Editing an antibody against a bacterial glutaredoxin

The target is a glutaredoxin, a small redox protein, from Pseudomonadota. The sequence shown may be one domain of the full protein.

Target sequence: MKSVEIYTSPLCGFCHAAKRLLKQKGVEFSEVNVLTNPGRKQEMIQRANGGYTVPQIFIGETHVGGCDELYALEQAGKLDPLLAA

The site is a largely helical surface rich in charged and polar side chains, and the binder is an antibody Fv.

Starting design: VH: EVQLVESGGGLVQPGGSLRLSCAASGFTISKYDMNWVRQAPGKGLEWVGEIIDEKDGGTTHYAESVKGRFTISRDDSKNSLYLQMNSLKTEDTAVYYCAREDTVRESPGRNYNGFDPWGQGTTVTVSS VL: DIVMTQTPLSLSVTPGQPASISCKSSQSVLDSHGKTFLNWVLQKPGQSPQRLIYEVSKRDSGVPDRFSGSGSGTDFTLKISRVEAEDVGVYYCMQTFAPWTFGQGTKLEIK

The predicted pose of the binder on its target:
Amino acid sequence: MKSVEIYTSPLCGFCHAAKRLLKQKGVEFSEVNVLTNPGRKQEMIQRANGGYTVPQIFIGETHVGGCDELYALEQAGKLDPLLAA
Amino acid sequence: EVQLVESGGGLVQPGGSLRLSCAASGFTISKYDMNWVRQAPGKGLEWVGEIIDEKDGGTTHYAESVKGRFTISRDDSKNSLYLQMNSLKTEDTAVYYCAREDTVRESPGRNYNGFDPWGQGTTVTVSS
Amino acid sequence: DIVMTQTPLSLSVTPGQPASISCKSSQSVLDSHGKTFLNWVLQKPGQSPQRLIYEVSKRDSGVPDRFSGSGSGTDFTLKISRVEAEDVGVYYCMQTFAPWTFGQGTKLEIK
């Protein structure tokens, strides 16, 4: 399984939905809370090529995007292959 | 026998606070995602929030209608779940249930099979 | 959010007759492995909710076989082949694919 990293903030509904899908897949992921780690928000923006909002999800070297993109991959049957590579 | 029992409900004025408890027996509460669900008089069921099992980080999540006012916590030594409700509004009047999410492991993932068991409920009335 | 829409909202049935409740989701609740995260919950008068069916059609322990669930994608049905007096209550469909949402409930009464 590839490593998974998700940038989040507290009380973020889209972040909750994204983490739920990752948990459903049995994926270990690291969570970076950009509110309690302010320096890590700039890191997120750089890695997300300017993406400013949470969540931002990375699977290995691949920037997936946010919650909508993660669920779109799942419903297209493309999430499992991406996690496995 | 697996059981959940809520307590702490009562009458409170708008703007007040109340803490609900949910005592679990027959299972270890920290090993499951635990939820609060409420039901206003004559209305349907509304999810309030959850606390994730300890192994997956024990994080909390809330419905938009209660964000910033309600806080869920867990006390492993008492095998109990809590709902701290602050800045209560009349629309918070409801029966409050705690519920365990039935999570079944399948390699590599999990199935979410809904809530089982549910508690018996405790009534919160917010009225001036 | 995934919106769950039930029809009818109220149903009055003669004992021994069948009943059927429809639940439609605003989005698919099927994962890429064919698992469908659709549940039915029953709340009998004066009682707390209880799980009736999970994964569309799997009956919980103690649920009589006159209850059957079916459906796929976004359209789901709960059927009771022969309604008995003990079946009165409010039936909710509930999805668990994304953060939980419930249908409005369908009240089943005996006429």
């Amino acid at each position: 399984m590839k490593s998974v990293e998700i940038y989040t903030s507290p009380l973020c509904g889209f972040c909750h939905a994204a983490k739920r899908l990752l948990k459903q897949k049995g994926v270990e992921f690291s969570e970076v809370n950009v509110l309690t780690n302010p320096g890590r928000k700039q890191e997120m923006i750089q890695r997300a090529n300017g993406g400013y909002t949470v969540p931002q999800i990375f699977i290995g070297e691949t920037h997936v995007g946010g919650c909508d993109e993660l669920y779109a991959l799942e419903q297209a049957g493309k999430l499992d292959p991406l996690l496995a590579a | 026998e697996v059981q959940l029992v809520e307590s702490g409900g009562g009458l409170v004025q708008p703007g007040g606070s109340l803490r609900l408890s949910c005592a679990a027996s027959g299972f270890t509460i920290s090993k499951y995602d635990m939820n609060w669900v409420r039901q206003a008089p004559g209305k349907g069921l509304e999810w309030v929030g959850e606390i994730i099992d300890e192994k997956d980080g024990g994080t909390t999540h809330y419905a938009e209608s209660v964000k910033g006012r309600f806080t869920i916590s867990r006390d492993d030594s008492k095998n109990s779940l809590y709902l701290q409700m602050n800045s209560l509004k009349t629309e918070d009047t409801a029966v409050y249930y705690c519920a365990r999410e039935d999570t079944v492991r399948e390699s590599p993932g999990r199935n979410y099979n809904g809530f089982d068991p549910w508690g018996q409920g405790t009534t919160v009335t917010v009225s001036s | 959010d995934i919106v769950m829409t039930q029809t009818p909202l109220s149903l009055s049935v003669t004992p021994g007759q069948p009943a059927s409740i429809s639940c439609k989701s605003s989005q698919s609740v099927l994962d890429s492995h064919g698992k469908t995260f659709l549940n039915w919950v029953l709340q009998k008068p004066g009682q707390s909710p209880q799980r009736l069916i999970y994964e569309v059609s799997k009956r919980d322990s103690g649920v009589p076989d006159r209850f059957s669930g079916s459906g796929s994608g976004t359209d789901f049905t709960l059927k009771i082949s022969r309604v008995e007096a003990e079946d009165v209550g409010v039936y909710y469909c509930m999805q668990t694919f994304a953060p939980w949402t419930f249908g409005q409930g369908t009240k089943l009464e005996i006429k």

Numbering runs sequentially along each chain rather than following an antibody scheme. Binder residues are always marked heavy or light, and all others belong to the target. One target helix presents His16, Ala17, Arg20, Lys23 and Gln24, while another helical stretch contributes Tyr71 and Glu74. The structures and binding effects described here are all computational predictions, with no experimental measurements behind them.

Each mutant is made from and compared with the current lead, meaning the best design so far. An edit carries forward only where stated.

1. What does heavy G109N, in CDR-H3, do to the starting design? Predicted binding is much stronger, and this mutant becomes the current lead. The glycine only grazes target Gln24, Lys25 and Gly26, and the asparagine likewise just brushes Gln24 and Lys25. The gains lie elsewhere: the backbone of heavy Arg110 hydrogen-bonds to Gln24, heavy Tyr112 bonds to the Gln24 backbone, and light Phe97 rests against Leu21. Replacing a flexible glycine may settle the loop into a shape that serves its neighbours.

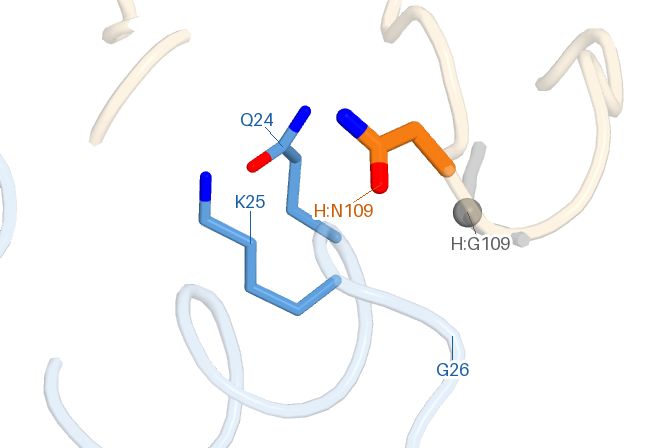
Heavy G109N beside target Gln24, Lys25 and Gly26, with the old side chain gray, the new one orange and target residues blue. In every panel, a dashed line is a polar contact in that particular model; the text goes by what most predictions agree on, which may be fewer bonds.

2. How does an added acid in CDR-H2, heavy I52D, fare? Predicted binding is weaker. The isoleucine hardly meets target Lys23, whereas the aspartate forms a salt bridge with it. However, heavy Asp53 loses its own bridge to that lysine, and the newly gained hydrogen bonds to Gln24 disappear. Lys23 seems to have enough acidic partners already.

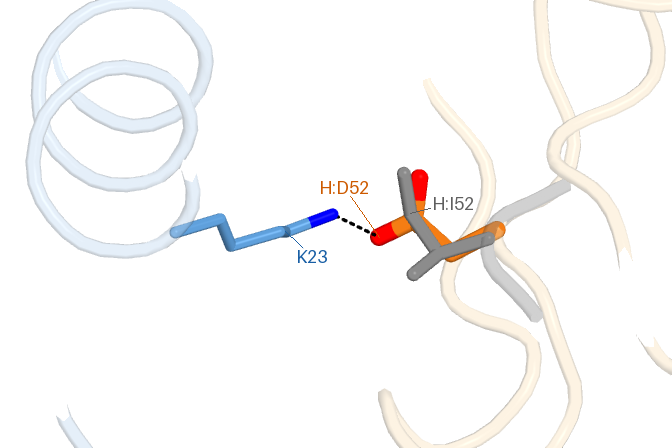
Heavy I52D with target Lys23.

3. What follows from light S32N, in CDR-L1? The predicted effect is strongly negative. The serine hydrogen-bonds to target Lys25 and Glu74, and its backbone also bonds to Glu74. The mutant cannot be placed reliably on the target, so its contacts are unknown. Asparagine is polar too, but may be too long for this arrangement.

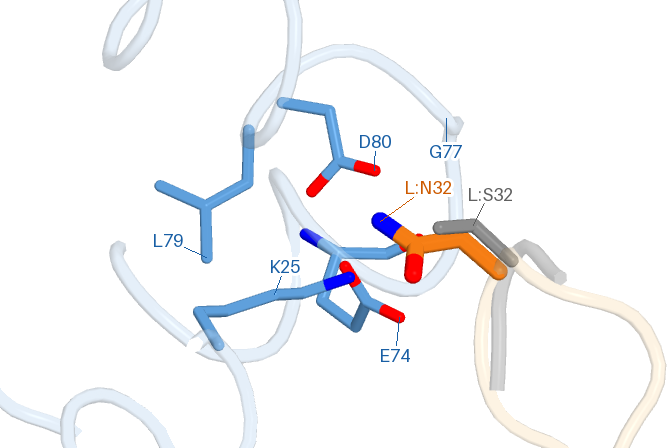
Light S32N laid onto the earlier design's pose, with target Lys25, Glu74, Gly77, Leu79 and Asp80.

4. What happens when heavy R110K exchanges one positive side chain for another in CDR-H3? The edit is expected to reduce affinity sharply. The arginine lies against target Lys23 despite their like charges, and its backbone hydrogen-bonds with Gln24. No dependable bound structure emerges with lysine, which suggests that arginine's shape supplies something that charge alone does not.

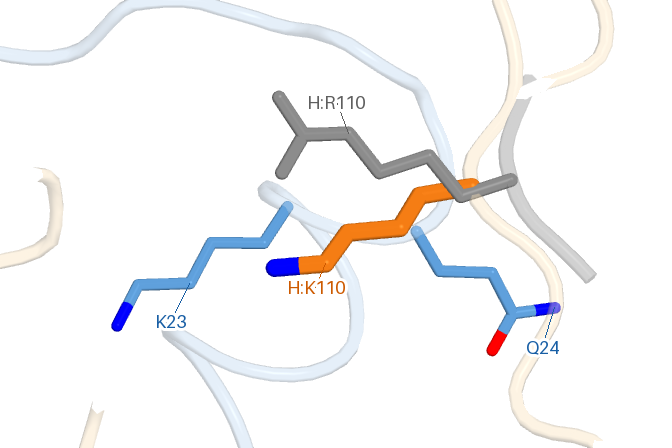
Heavy R110K with target Lys23 and Gln24.

5. Does heavy T59D, in CDR-H2, change anything? Predicted binding is essentially unchanged, and the current lead stays. The threonine only skims target Lys19 and Glu31. The aspartate makes a salt bridge with Lys19 but also sits near the negative Glu31, so attraction and repulsion may cancel.

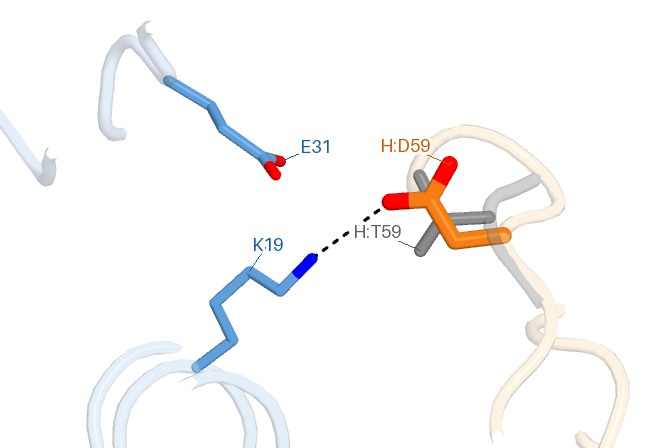
Heavy T59D with target Lys19 and Glu31.

6. What if heavy N109E puts an acid in CDR-H3? By the model, this mutant is far less likely to bind. The asparagine has only glancing contact with target Gln24 and Lys25, and the mutant's position is uncertain, so contacts do not explain the drop. Glutamate may disfavor a loop shape that glycine permits and asparagine supports.

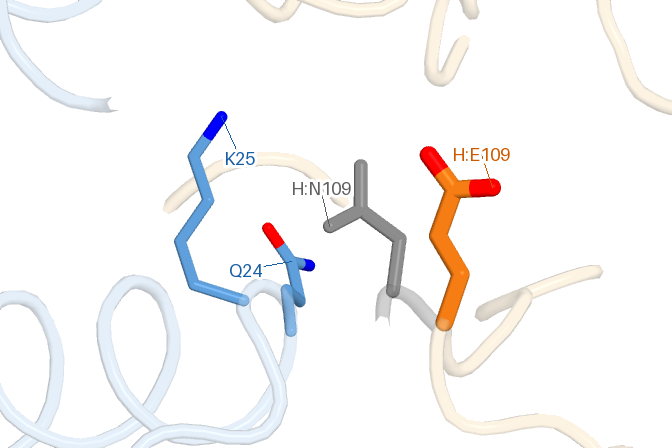
Heavy N109E with target Gln24 and Lys25.

7. How does CDR-L3 respond to light T96Y? Predicted binding is greatly reduced. The threonine hydrogen-bonds to target Arg20 through its backbone. Tyrosine could offer the same backbone atoms, yet the mutant has no trustworthy bound arrangement, perhaps because the ring crowds the loop out of position.

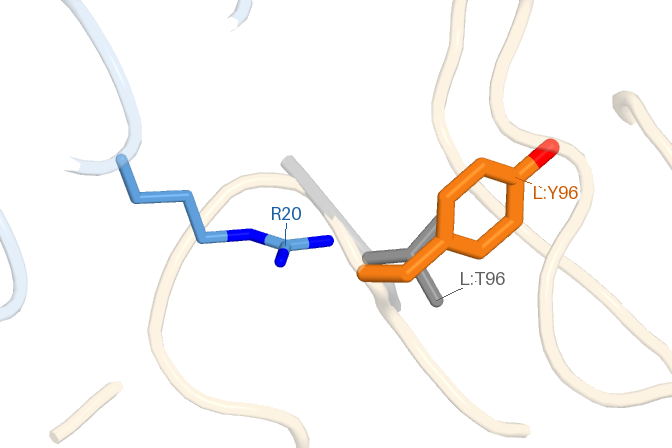
Light T96Y overlaid on the earlier design's pose, with target Arg20.

8. What comes of light P99S, in the same loop? Predicted binding is much weaker. The proline nestles against target His16, Ala17 and Arg20, and with serine the complex is poorly defined. The edit probably removes both a nonpolar surface that fits the helix and a restraint on the loop's backbone.

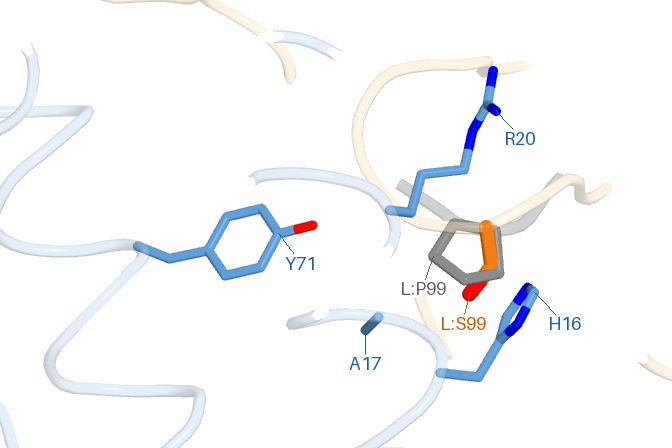
Light P99S with target His16, Ala17, Arg20 and Tyr71.

9. What does a larger aromatic in CDR-H3, heavy Y112W, bring? A large loss of affinity is expected. The tyrosine lies against target Arg20 and Gln24 and hydrogen-bonds to the backbone of each. The mutant's placement is unresolved, but tryptophan lacks the hydroxyl and may be too bulky here.

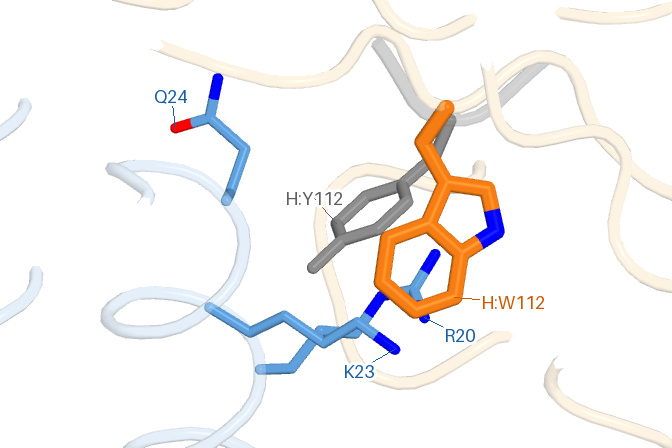
Heavy Y112W set on the earlier design's pose, with target Arg20, Lys23 and Gln24.

10. And an aliphatic side chain there, with heavy Y112L? The predicted effect is again strongly negative. Leucine cannot make tyrosine's side-chain hydrogen bonds to the Arg20 and Gln24 backbone, and no convincing complex results. Taken with tryptophan, this suggests that the site suits a ring of tyrosine's size tipped with a hydroxyl.

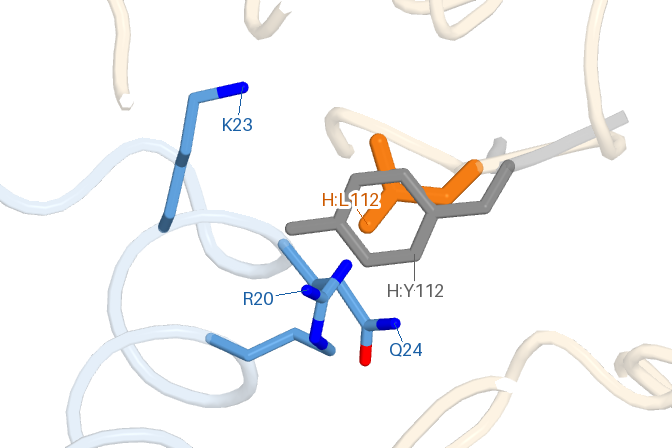
Heavy Y112L with target Arg20, Lys23 and Gln24.

11. Where does light A98E, in CDR-L3, leave the design? The model makes it far less likely to bind. The alanine touches target Tyr71 while its backbone hydrogen-bonds to Arg20. The glutamate's contacts cannot be assigned with confidence, but a long, charged side chain plausibly fits badly where a methyl group sits.

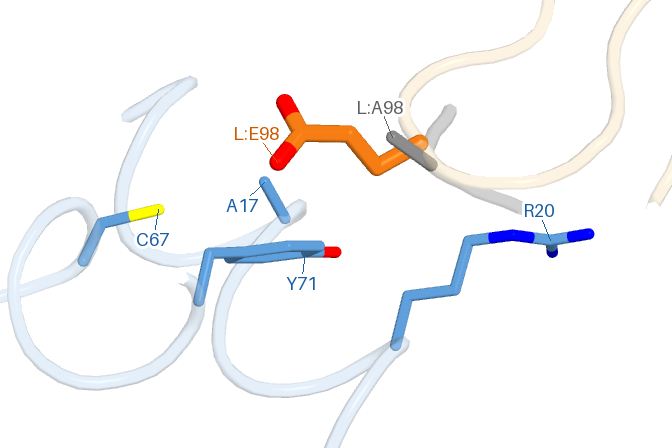
Light A98E laid onto the earlier design's pose, with target Ala17, Arg20, Cys67 and Tyr71.

12. What happens when heavy E101Q turns a CDR-H3 acid into an amide? Predicted binding is sharply reduced. The glutamate forms a salt bridge with target Arg20, whereas the glutamine holds no consistent target contact. Heavy Asp33 picks up a bridge to Arg20, but heavy Tyr112 and light Thr96 lose their hydrogen bonds with that residue, and light Phe97 leaves Leu21. The charge likely holds Arg20 where both chains can reach it.

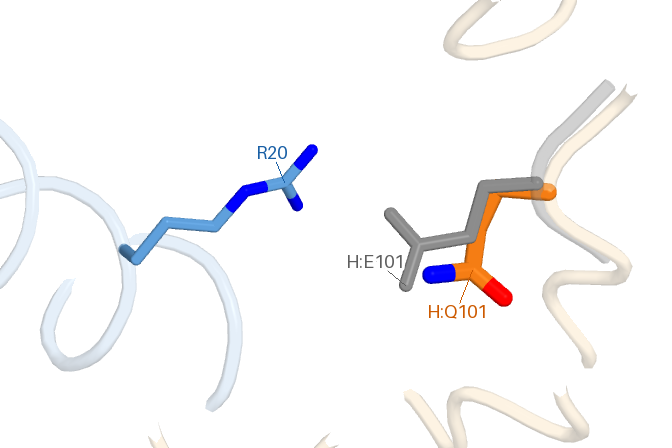
Heavy E101Q with target Arg20.

13. How does a charge reversal, heavy R110D, play out? Predicted binding is far weaker. An acid might seem a natural partner for target Lys23, but the arginine's packing there and its backbone bonds with Gln24 give way to an uncertain complex. Since lysine also fares badly, arginine's reach and flat end probably matter more than the sign of the charge.

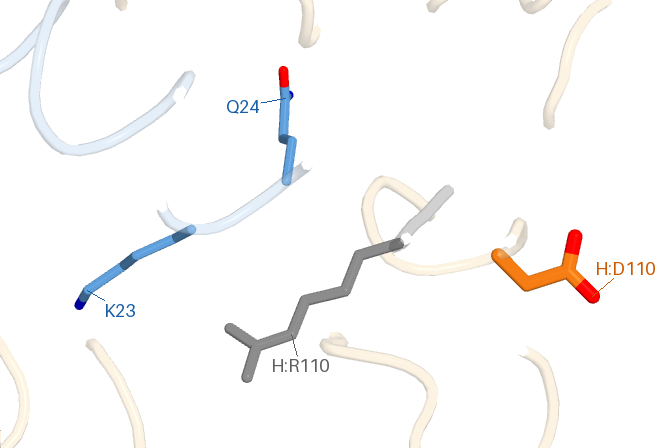
Heavy R110D with target Lys23 and Gln24.

14. What about a modest increase in size, light A98V? It is expected to reduce affinity greatly. Valine keeps alanine's contact with target Tyr71 but loses the backbone hydrogen bond to Arg20. Heavy Arg110 also gives up a backbone bond to Gln24, and light Phe97 parts from Leu21. As with glutamate, there appears to be little room beyond alanine.

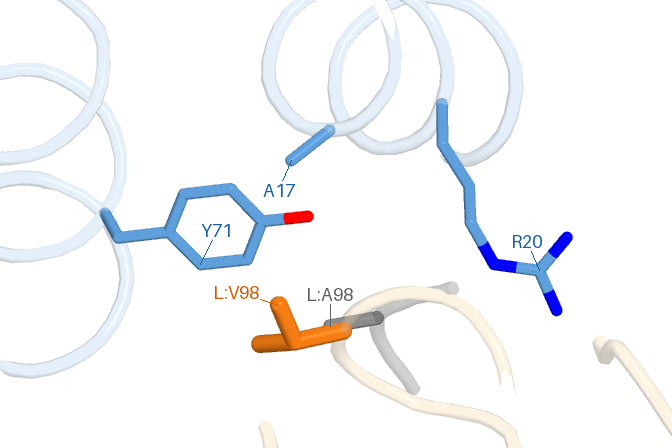
Light A98V with target Ala17, Arg20 and Tyr71.

15. What does light W100I, a smaller side chain in CDR-L3, do? Predicted binding is improved, and the edit joins heavy G109N in the current lead. The tryptophan presses against target His16 and Arg20, while the isoleucine only brushes Arg20. Elsewhere, light His33 gains packing against Asp80. The contacts do not readily explain the gain, though less bulk may let the surrounding loops settle.

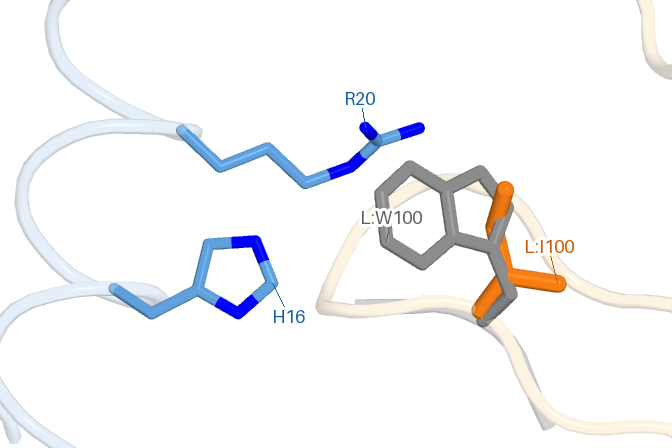
Light W100I with target His16 and Arg20.

16. How does an aromatic in CDR-H2, heavy I52Y, compare? The predicted effect is negative. Tyrosine leans on target Lys23, which isoleucine scarcely reaches. Heavy Glu50 gains a salt bridge to Arg20, and heavy His61 a hydrogen bond to Lys19. In exchange, heavy Arg110 and heavy Tyr112 lose bonds to the backbones of Lys23 and Arg20 respectively, and light His33 loses its packing against Asp80. As with aspartate, engaging Lys23 from here seems to disturb more useful contacts.

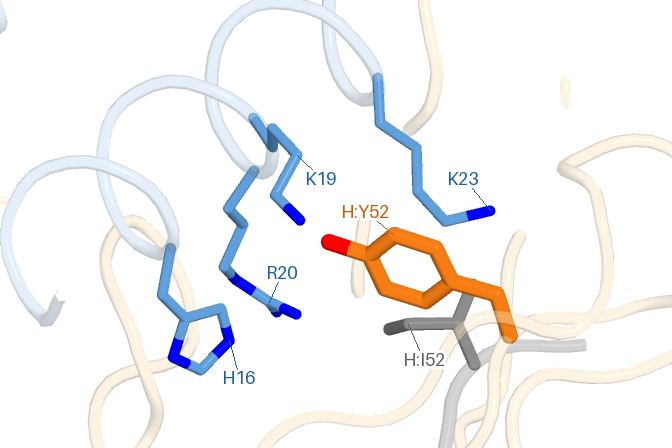
Heavy I52Y with target His16, Lys19, Arg20 and Lys23.

17. What results from light H33R, in CDR-L1? The edit is expected to enhance affinity and is kept in the current lead. The histidine hydrogen-bonds to target Asp80 and rests against it. Arginine could in principle form a salt bridge there, yet it makes no lasting target contact. Meanwhile, heavy Asn109 gains a hydrogen bond to the Gln24 backbone, and heavy Arg110 stops packing against Gln24. The benefit may be indirect, and the contacts leave its cause unclear.

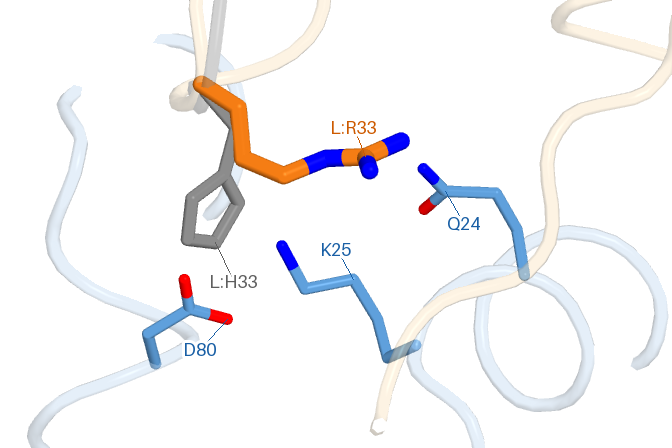
Light H33R with target Gln24, Lys25 and Asp80.

18. What is the effect of light F37I, also in CDR-L1? Predicted binding is much weaker. The phenylalanine lies against target Gln24, and with isoleucine no clear binding geometry is found. A flat ring may cover the glutamine in a way that a shorter, branched side chain cannot.

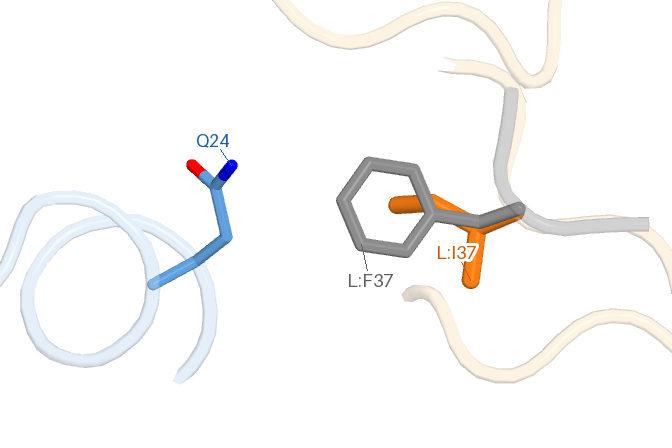
Light F37I overlaid on the earlier design's pose, with target Gln24.

The best design overall is mutant 17, which carries heavy G109N, light W100I and light H33R. Its predicted binding is far stronger than that of the start, and its interface is modelled with confidence.

Final design: VH: EVQLVESGGGLVQPGGSLRLSCAASGFTISKYDMNWVRQAPGKGLEWVGEIIDEKDGGTTHYAESVKGRFTISRDDSKNSLYLQMNSLKTEDTAVYYCAREDTVRESPNRNYNGFDPWGQGTTVTVSS VL: DIVMTQTPLSLSVTPGQPASISCKSSQSVLDSRGKTFLNWVLQKPGQSPQRLIYEVSKRDSGVPDRFSGSGSGTDFTLKISRVEAEDVGVYYCMQTFAPITFGQGTKLEIK

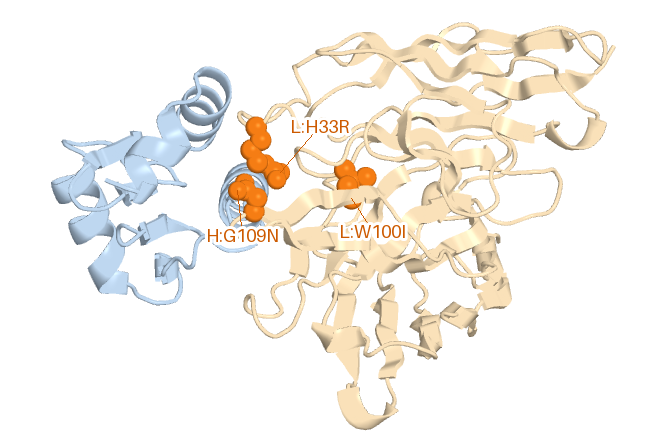
The whole final complex, with the target pale blue, the binder pale orange and the side chains that differ from the start as orange spheres.

The predictions favor a binder organized around target Arg20, Lys23 and Gln24. Arg20 is best served by an acid at heavy 101 and by the CDR-L3 backbone, with compact residues at light Thr96, light Ala98 and light Pro99. Lys23 pairs with heavy Asp33, heavy Asp53 and heavy Asp56, although these are never varied. Along the helix to Gln24, the preferred side chains are arginine at heavy 110, tyrosine at heavy 112 and an aromatic ring at light 37. The small hydroxyl-bearing light Ser32 links Lys25 and Glu74.

Around this core, the predictions favor asparagine at heavy 109, isoleucine at light 100 and arginine at light 33, all of which make little direct contact. They argue against adding bulk at light 32, 96 or 98, neutralizing heavy Glu101, placing an acid at heavy 109 or 110, and reaching for Lys23 from heavy 52. On this surface, a new contact is not expected to help if it costs the hydrogen bonds already running along the target helix.